# A Helical Minibinder Against a Lactococcin 972 Family Bacteriocin

The starting design was an 86-residue, four-helix minibinder that lay against a *Lactococcus* bacteriocin of the lactococcin 972 family, mainly through its third and fourth helices. All structures and binding effects described here came from computation, not measurement.

Target sequence: MQTKKLLVSTLILATLGGTFLQVSPVFAVNRSTYSQGSTNDKKYGMGAYAAYWNNYGNHWAEVTYGDKYGGRVVSAHANQQAYAWLNTRWAEPAAFYHGSGWVGTRSW

Starting binder sequence: MPRDSVSDEEQFEAVSALSSALEREDRAEFERLVAELVRRYSPRVAVRLVFSGVIAVSNRLGIPLSDEQQQAVFEKLAELVDRLAQ

The predicted pose of the binder on its target:
Amino acid sequence: MQTKKLLVSTLILATLGGTFLQVSPVFAVNRSTYSQGSTNDKKYGMGAYAAYWNNYGNHWAEVTYGDKYGGRVVSAHANQQAYAWLNTRWAEPAAFYHGSGWVGTRSW
Amino acid sequence: MPRDSVSDEEQFEAVSALSSALEREDRAEFERLVAELVRRYSPRVAVRLVFSGVIAVSNRLGIPLSDEQQQAVFEKLAELVDRLAQ
């Protein structure tokens, strides 16, 4: 019996599919949603992201890994995700930013 | 040879396709898209793109994910990519 394995798989699929569809927002209301986070995986290493979406104007998201270690900024138009992801090094903090307007798309 | 980089345009296209499949709960299309990404890109790039698609749907639908949920989703997507890359 793979009940525990099946429950985890079902939970992930329900999280990815069912929950998303039940809370779908609609047009005509200015809305923005920002999220950020870090991931750590034994195989794929560590990463950090800043992700910013809105439905009304140009916007951007940025993640940096100390000013001297690098950064990534992504600008997007309304109804697009500005998603900035950066590989990070263990034990070093990332910094996250987002805002309105267009600041370009680049890595350093 | 699988690519170890992705252009900005390719990223927007992949994120759009993945997020659309997720919104429709089309698991077969989602897995097909992931398999295509695994053929086209290195596993490391593929995992990043697929994860960004989930985050895009979460933000577009206004559904916040906790730090623990984000990590669990990432780990599950990495498992899927690994399976398809074998």

Helix 3 ran across the target's strands, meeting their aromatic residues Tyr44, Tyr49, Tyr83 and Trp85. Near the end of that helix, binder Asn59 hydrogen-bonded to target Thr33, Ser35 and Ala51. Salt bridges joined binder Asp8 to target Arg72 and binder Asp82 to target Lys43. Each trial introduced paired mutations into the baseline, the best binder so far.

## Trial 1: Positions 48 and 56

Glutamine in place of Arg48, with serine in place of Ala56, was predicted to be beneficial. Both helix 3 positions kept their partners, residue 48 resting on target Trp85 and residue 56 on target Gln81. These unchanged contacts did not explain the gain. Both mutations entered the baseline.

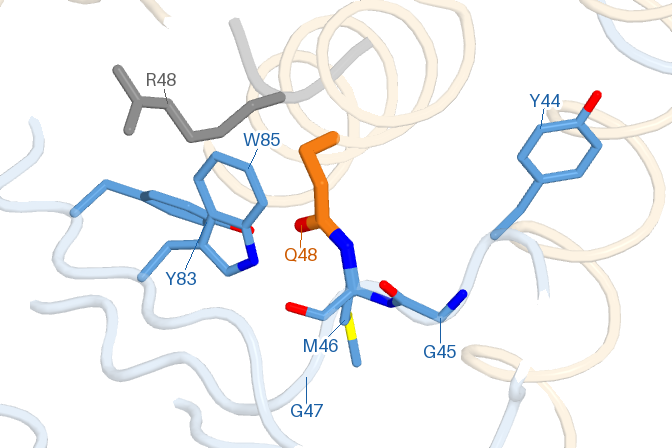
Glutamine (orange) in place of Arg48 (gray), with target residues including Tyr44, Tyr83 and Trp85 (blue). The close-ups each come from a single predicted structure, whose polar contacts are dashed; a bond that most other predictions lack is treated as absent in the text.

## Trial 2: Positions 44 and 52

Glutamine in place of Arg44 and glycine in place of Ser52 came out ahead in the prediction. Binder residue 44 left target Asn87 for target Tyr44. Where serine had leaned on target Tyr83, glycine hydrogen-bonded to it through the backbone, as binder Gln48 now did too. Binder Phe51 and Phe74 also reached target Trp85. Removing a side chain may have let helix 3 settle closer, although neither mutation was tested alone. Both were carried forward.

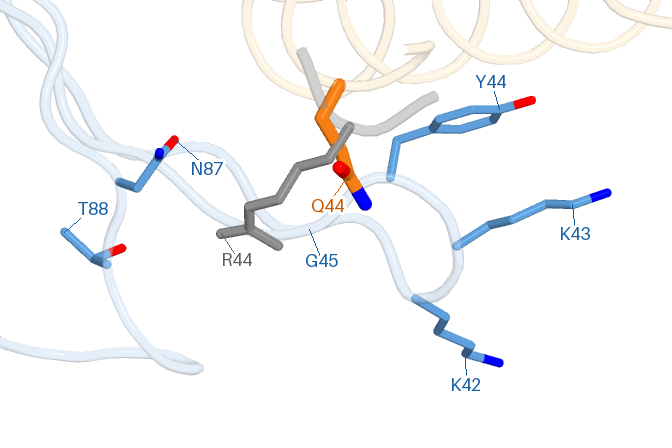
Glutamine in place of Arg44, with target Lys43, Tyr44 and Asn87.

## Trial 3: Positions 22 and 71

Asparagine in place of Leu22, with phenylalanine in place of Gln71, was predicted to be deleterious. On helix 4, Gln71 had hydrogen-bonded to the backbone of target Asn40; phenylalanine, lacking a polar group, found no lasting partner. Asn22 on helix 1 only grazed target Phe20, and binder Gly52 lost its bond to target Tyr83. The missing hydrogen bonds offered a plausible explanation, and the baseline stood.

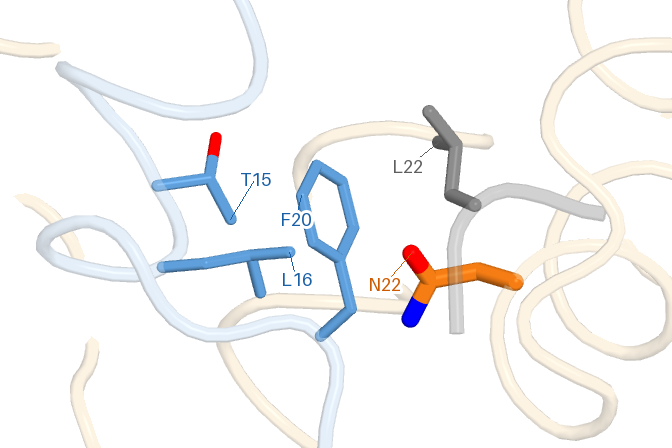
Asparagine in place of Leu22, with target Thr15, Leu16 and Phe20.

## Trial 4: Positions 55 and 60

With glutamine in place of Ile55 and asparagine in place of Arg60, both on helix 3, the design came out far behind in the prediction. Gln55 stayed against target Tyr49 and bonded to target Ser35, but binder Asn59 lost its own bond to that serine, suggesting competition between the amides. The shorter Asn60 no longer reached target Trp53, and binder Gly52 lost its bond to target Tyr83. Neither mutation was kept.

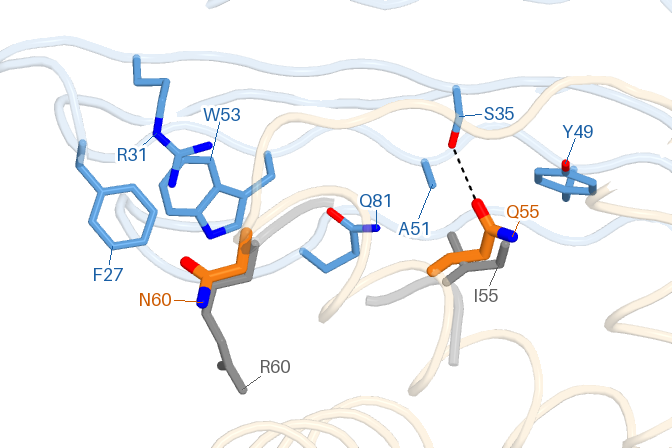
Glutamine in place of Ile55 and asparagine in place of Arg60, with target Arg31, Ser35, Tyr49 and Trp53.

## Trial 5: Positions 78 and 82

Glycine in place of Ala78 and glutamate in place of Asp82 were together predicted to be strongly deleterious. Glu82 preserved the salt bridge to target Lys43 and the hydrogen bond to target Tyr44. Neither position still packed against that tyrosine, although Gly78 made a backbone bond to it. Lost packing, along with glycine's tendency to loosen a helix, may have unsettled helix 4. The pair was dropped.

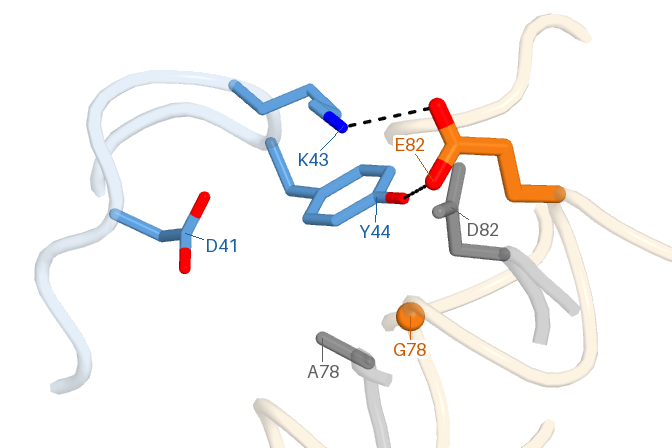
Glutamate in place of Asp82 and glycine in place of Ala78, with target Asp41, Lys43 and Tyr44.

## Trial 6: Positions 27 and 76

Leucine in place of Arg27, with tyrosine in place of Lys76, was predicted to be neutral. The original residues had only brushed the target's N-terminal helical region. Leu27 on helix 2 now met target Lys5 and Ser9, and Tyr76 on helix 4 met target Val8 and Leu11. The added contact brought no net advantage, so the baseline remained.

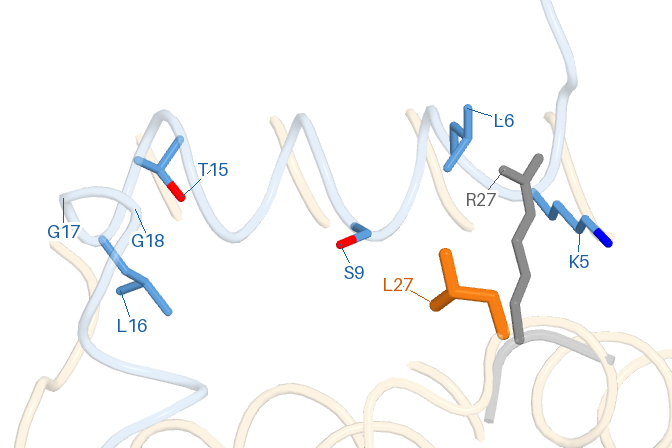
Leucine in place of Arg27, with target Lys5, Ser9, Thr15 and Leu16.

## Trial 7: Positions 30 and 76

Leucine in place of Phe30 and phenylalanine in place of Lys76 came out level in the prediction. Residue 30 on helix 2 moved from target Leu16 to target Ser9 and Ile12, while Phe76 lay against target Leu11. This largely hydrophobic stretch of the target seemed to accept several arrangements about equally. Neither mutation was adopted.

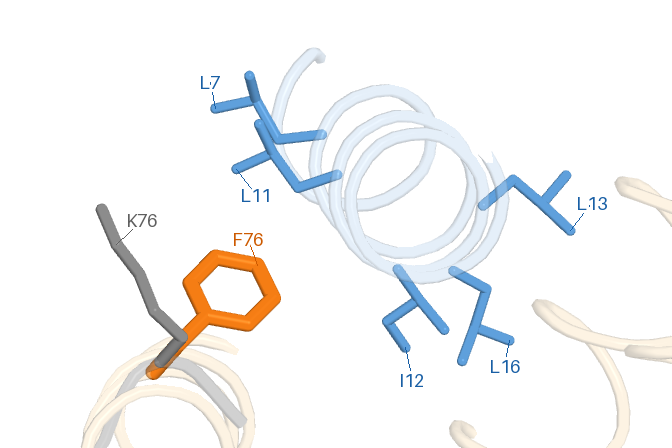
Phenylalanine in place of Lys76, with target Leu11, Ile12 and Leu13.

## Trial 8: Positions 43 and 64

Tyrosine in place of Pro43, with leucine in place of Pro64, fell far behind in the prediction. Residue 43 on helix 3 still touched target Tyr44, and loop residue 64 still touched target Thr33. The binder shifted, however, separating its Phe51 from target Trp85 and breaking the bond from its Gly52 to target Tyr83. Proline restricts the backbone, so either proline may have helped position helix 3. Both stayed in the baseline.

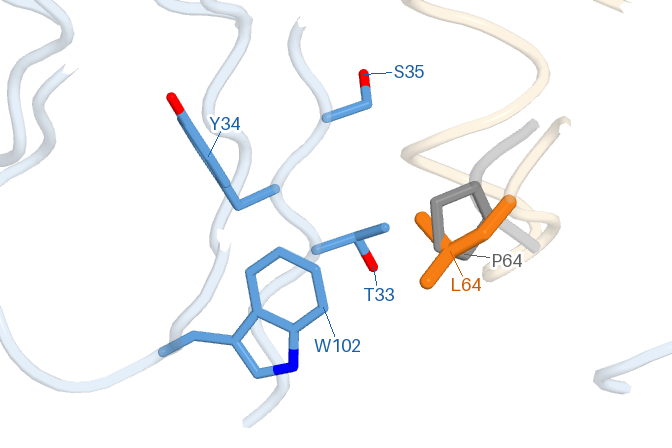
Leucine in place of Pro64, with target Thr33, Tyr34 and Ser35.

## Trial 9: Positions 60 and 64

The combination of glutamine in place of Arg60 and glutamate in place of Pro64 was predicted to be neutral. Gln60 kept the backbone bond to target Arg31 and, unlike asparagine earlier, still reached target Trp53. Glu64 lost contact with target Thr33. Neither the arginine's charge nor the loop proline appeared essential, but the baseline was left unchanged.

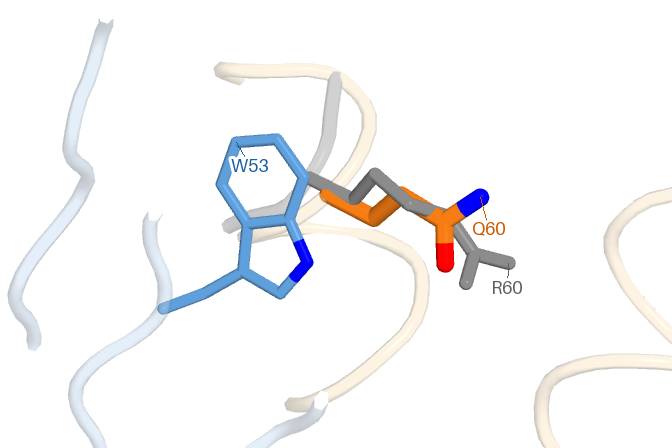
Glutamine in place of Arg60, with target Trp53.

## Trial 10: Positions 15 and 51

Alanine in place of Val15 and leucine in place of Phe51 came out behind in the prediction. The phenylalanine had spanned target Thr39, Tyr49 and Trp85, whereas leucine reached only Tyr49. On helix 1, Ala15 gave up a faint contact with target Tyr83. A broad aromatic ring probably covered this surface better, and the mutations were set aside.

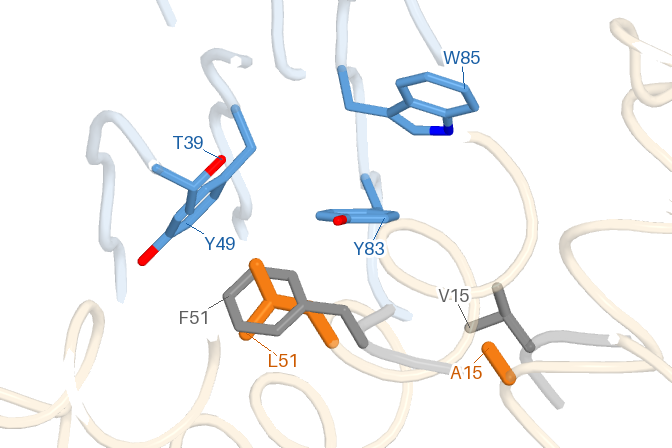
Leucine in place of Phe51 and alanine in place of Val15, with target Thr39, Tyr49, Tyr83 and Trp85.

## Trial 11: Positions 55 and 69

Phenylalanine in place of Ile55, with asparagine in place of Gln69, was predicted to be highly deleterious. Phe55 kept target Tyr49 and added target Ser35, Ala51 and Gln81, while residue 69 on helix 4 remained peripheral. However, binder Phe51 and Phe74 both came off target Trp85. The larger ring may have gained its contacts by displacing the surrounding interface. The baseline held.

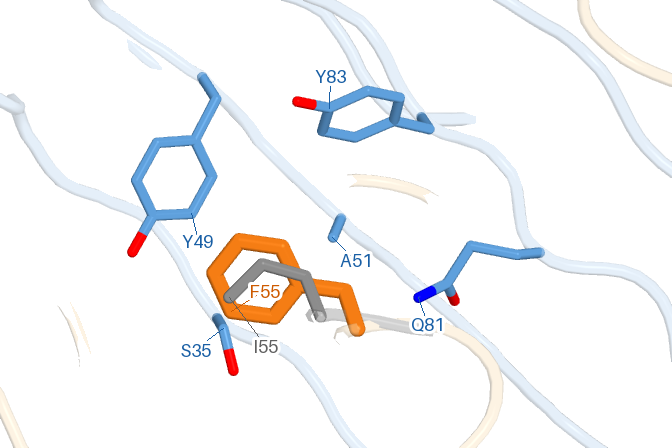
Phenylalanine in place of Ile55, with target Ser35, Tyr49, Ala51 and Gln81.

## Trial 12: Positions 47 and 56

Leucine in place of Val47, with alanine restored in place of Ser56, was predicted to be beneficial. These helix 3 positions kept their respective target partners, Tyr44 and Gln81. As the pose adjusted, binder Asn59 packed against target Gln81, binder Phe74 reached target Asn40, and binder Ala78 moved from target Tyr44 to Asp41. Leucine's longer reach or alanine's preference for helices may have improved the fit. Both mutations joined the baseline.

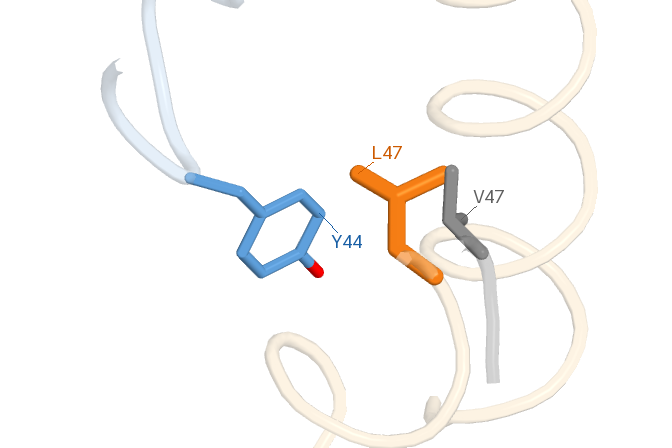
Leucine in place of Val47, with target Tyr44.

## Trial 13: Positions 27 and 56

Tyrosine in place of Arg27 and glutamine in place of Ala56 left the design behind in the prediction. Residue 27 traded target Lys4 and Val8 for Leu13, while Gln56 stayed against target Gln81. Position 56 may have suited smaller side chains, though the contacts gave no clear cause. The pair was discarded.

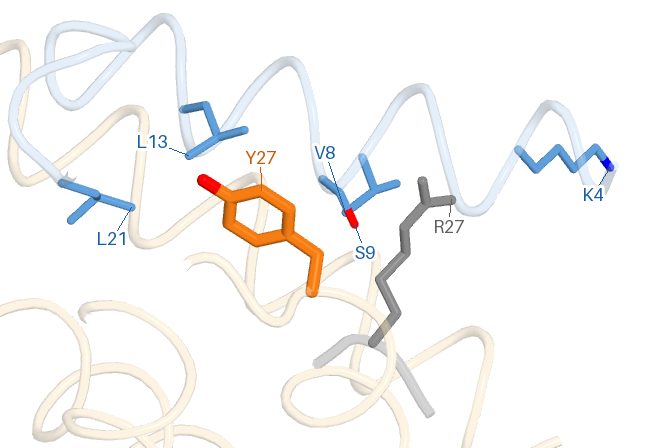
Tyrosine in place of Arg27, with target Lys4, Val8 and Leu13.

## Trial 14: Positions 51 and 59

Valine in place of Phe51, with leucine in place of Asn59, came out far behind in the prediction. Val51 kept target Trp85 but lost Thr39 and Tyr49. Leu59 packed more widely, yet its hydrocarbon side chain could not reproduce asparagine's hydrogen bonds to target Ser35, Gln81 and the Ala51 backbone. Either loss could have mattered, and neither mutation was retained.

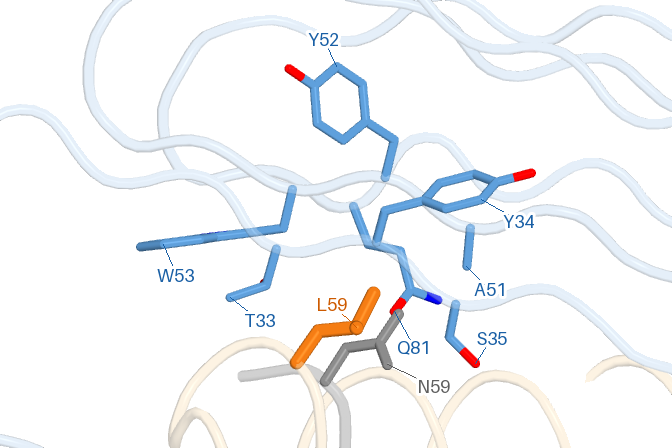
Leucine in place of Asn59, with target Thr33, Ser35, Ala51 and Gln81.

## Trial 15: Positions 52 and 71

Valine in place of Gly52 and tyrosine in place of Gln71 were jointly predicted to be severely deleterious. No reliable bound arrangement emerged, so new contacts could not be assigned. Valine may have obstructed the backbone's approach to target Tyr83, and tyrosine may have forfeited glutamine's bond to target Asn40. The baseline was kept.

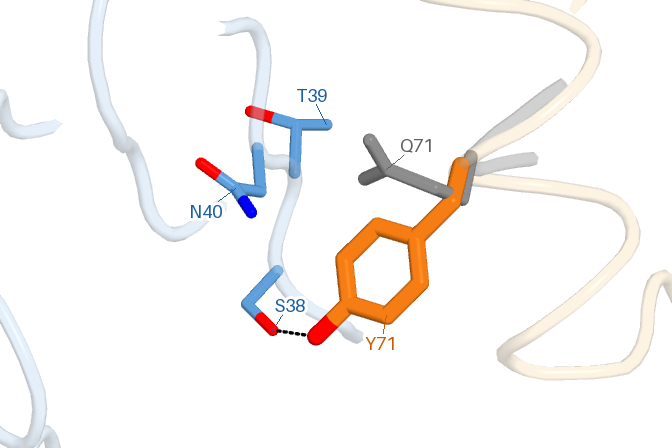
Tyrosine in place of Gln71, with target Ser38, Thr39 and Asn40.

## Trial 16: Positions 12 and 27

Tyrosine in place of Phe12, with aspartate in place of Arg27, came out behind in the prediction. On helix 1, Tyr12 gained a hydrogen bond to target Gln80 but left target Val74 and Ala76. Asp27 exchanged packing against target Lys4 and Val8 for a bond to target Ser9. The new polar contacts apparently did not repay the lost packing, and both mutations were rejected.

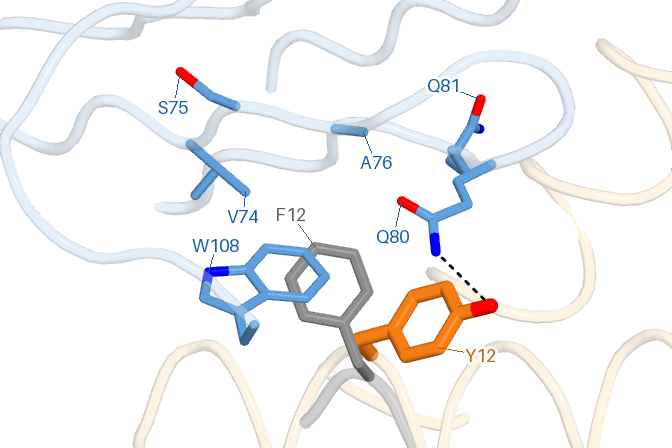
Tyrosine in place of Phe12, with target Val74, Ala76 and Gln80.

## The Final Design

The best design was that of trial 12, which came out far ahead of the start in the prediction and had a confidently modelled interface. It differed from the start only at Gln44, Leu47, Gln48 and Gly52, all on helix 3.

Final binder sequence: MPRDSVSDEEQFEAVSALSSALEREDRAEFERLVAELVRRYSPQVALQLVFGGVIAVSNRLGIPLSDEQQQAVFEKLAELVDRLAQ

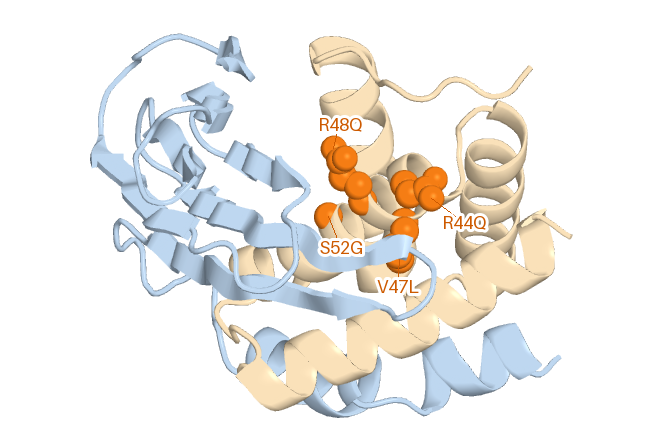
The final complex, with the target pale blue, the binder pale orange and side chains that differ from the start as orange spheres.

## What the Target Wanted from a Binder

The predictions favored a helix 3 seated closely on the target's aromatic strands, although paired mutations left each individual preference an inference. The preferred binder had glycine at 52 beside target Tyr83, an aromatic ring at 51 spanning target Tyr49 and Trp85, and a medium-sized aliphatic residue at 55. Its Gln44 and Leu47 met target Tyr44, and its Gln48 lay on target Trp85.

Around this core, the predictions favored hydrogen-bonding amides at binder positions 59 and 71, a small residue at 56, and enough length at 60 to reach target Trp53, along with binder Phe12, Pro43, Ala78 and Asp82. They disfavored designs with more bulk at 52 or 55, smaller residues at 51, or aromatic rings at 71. Extra packing on the target's N-terminal helical region brought no predicted benefit, and new contacts did not appear to compensate for disturbing the fit against target Tyr83 and Trp85.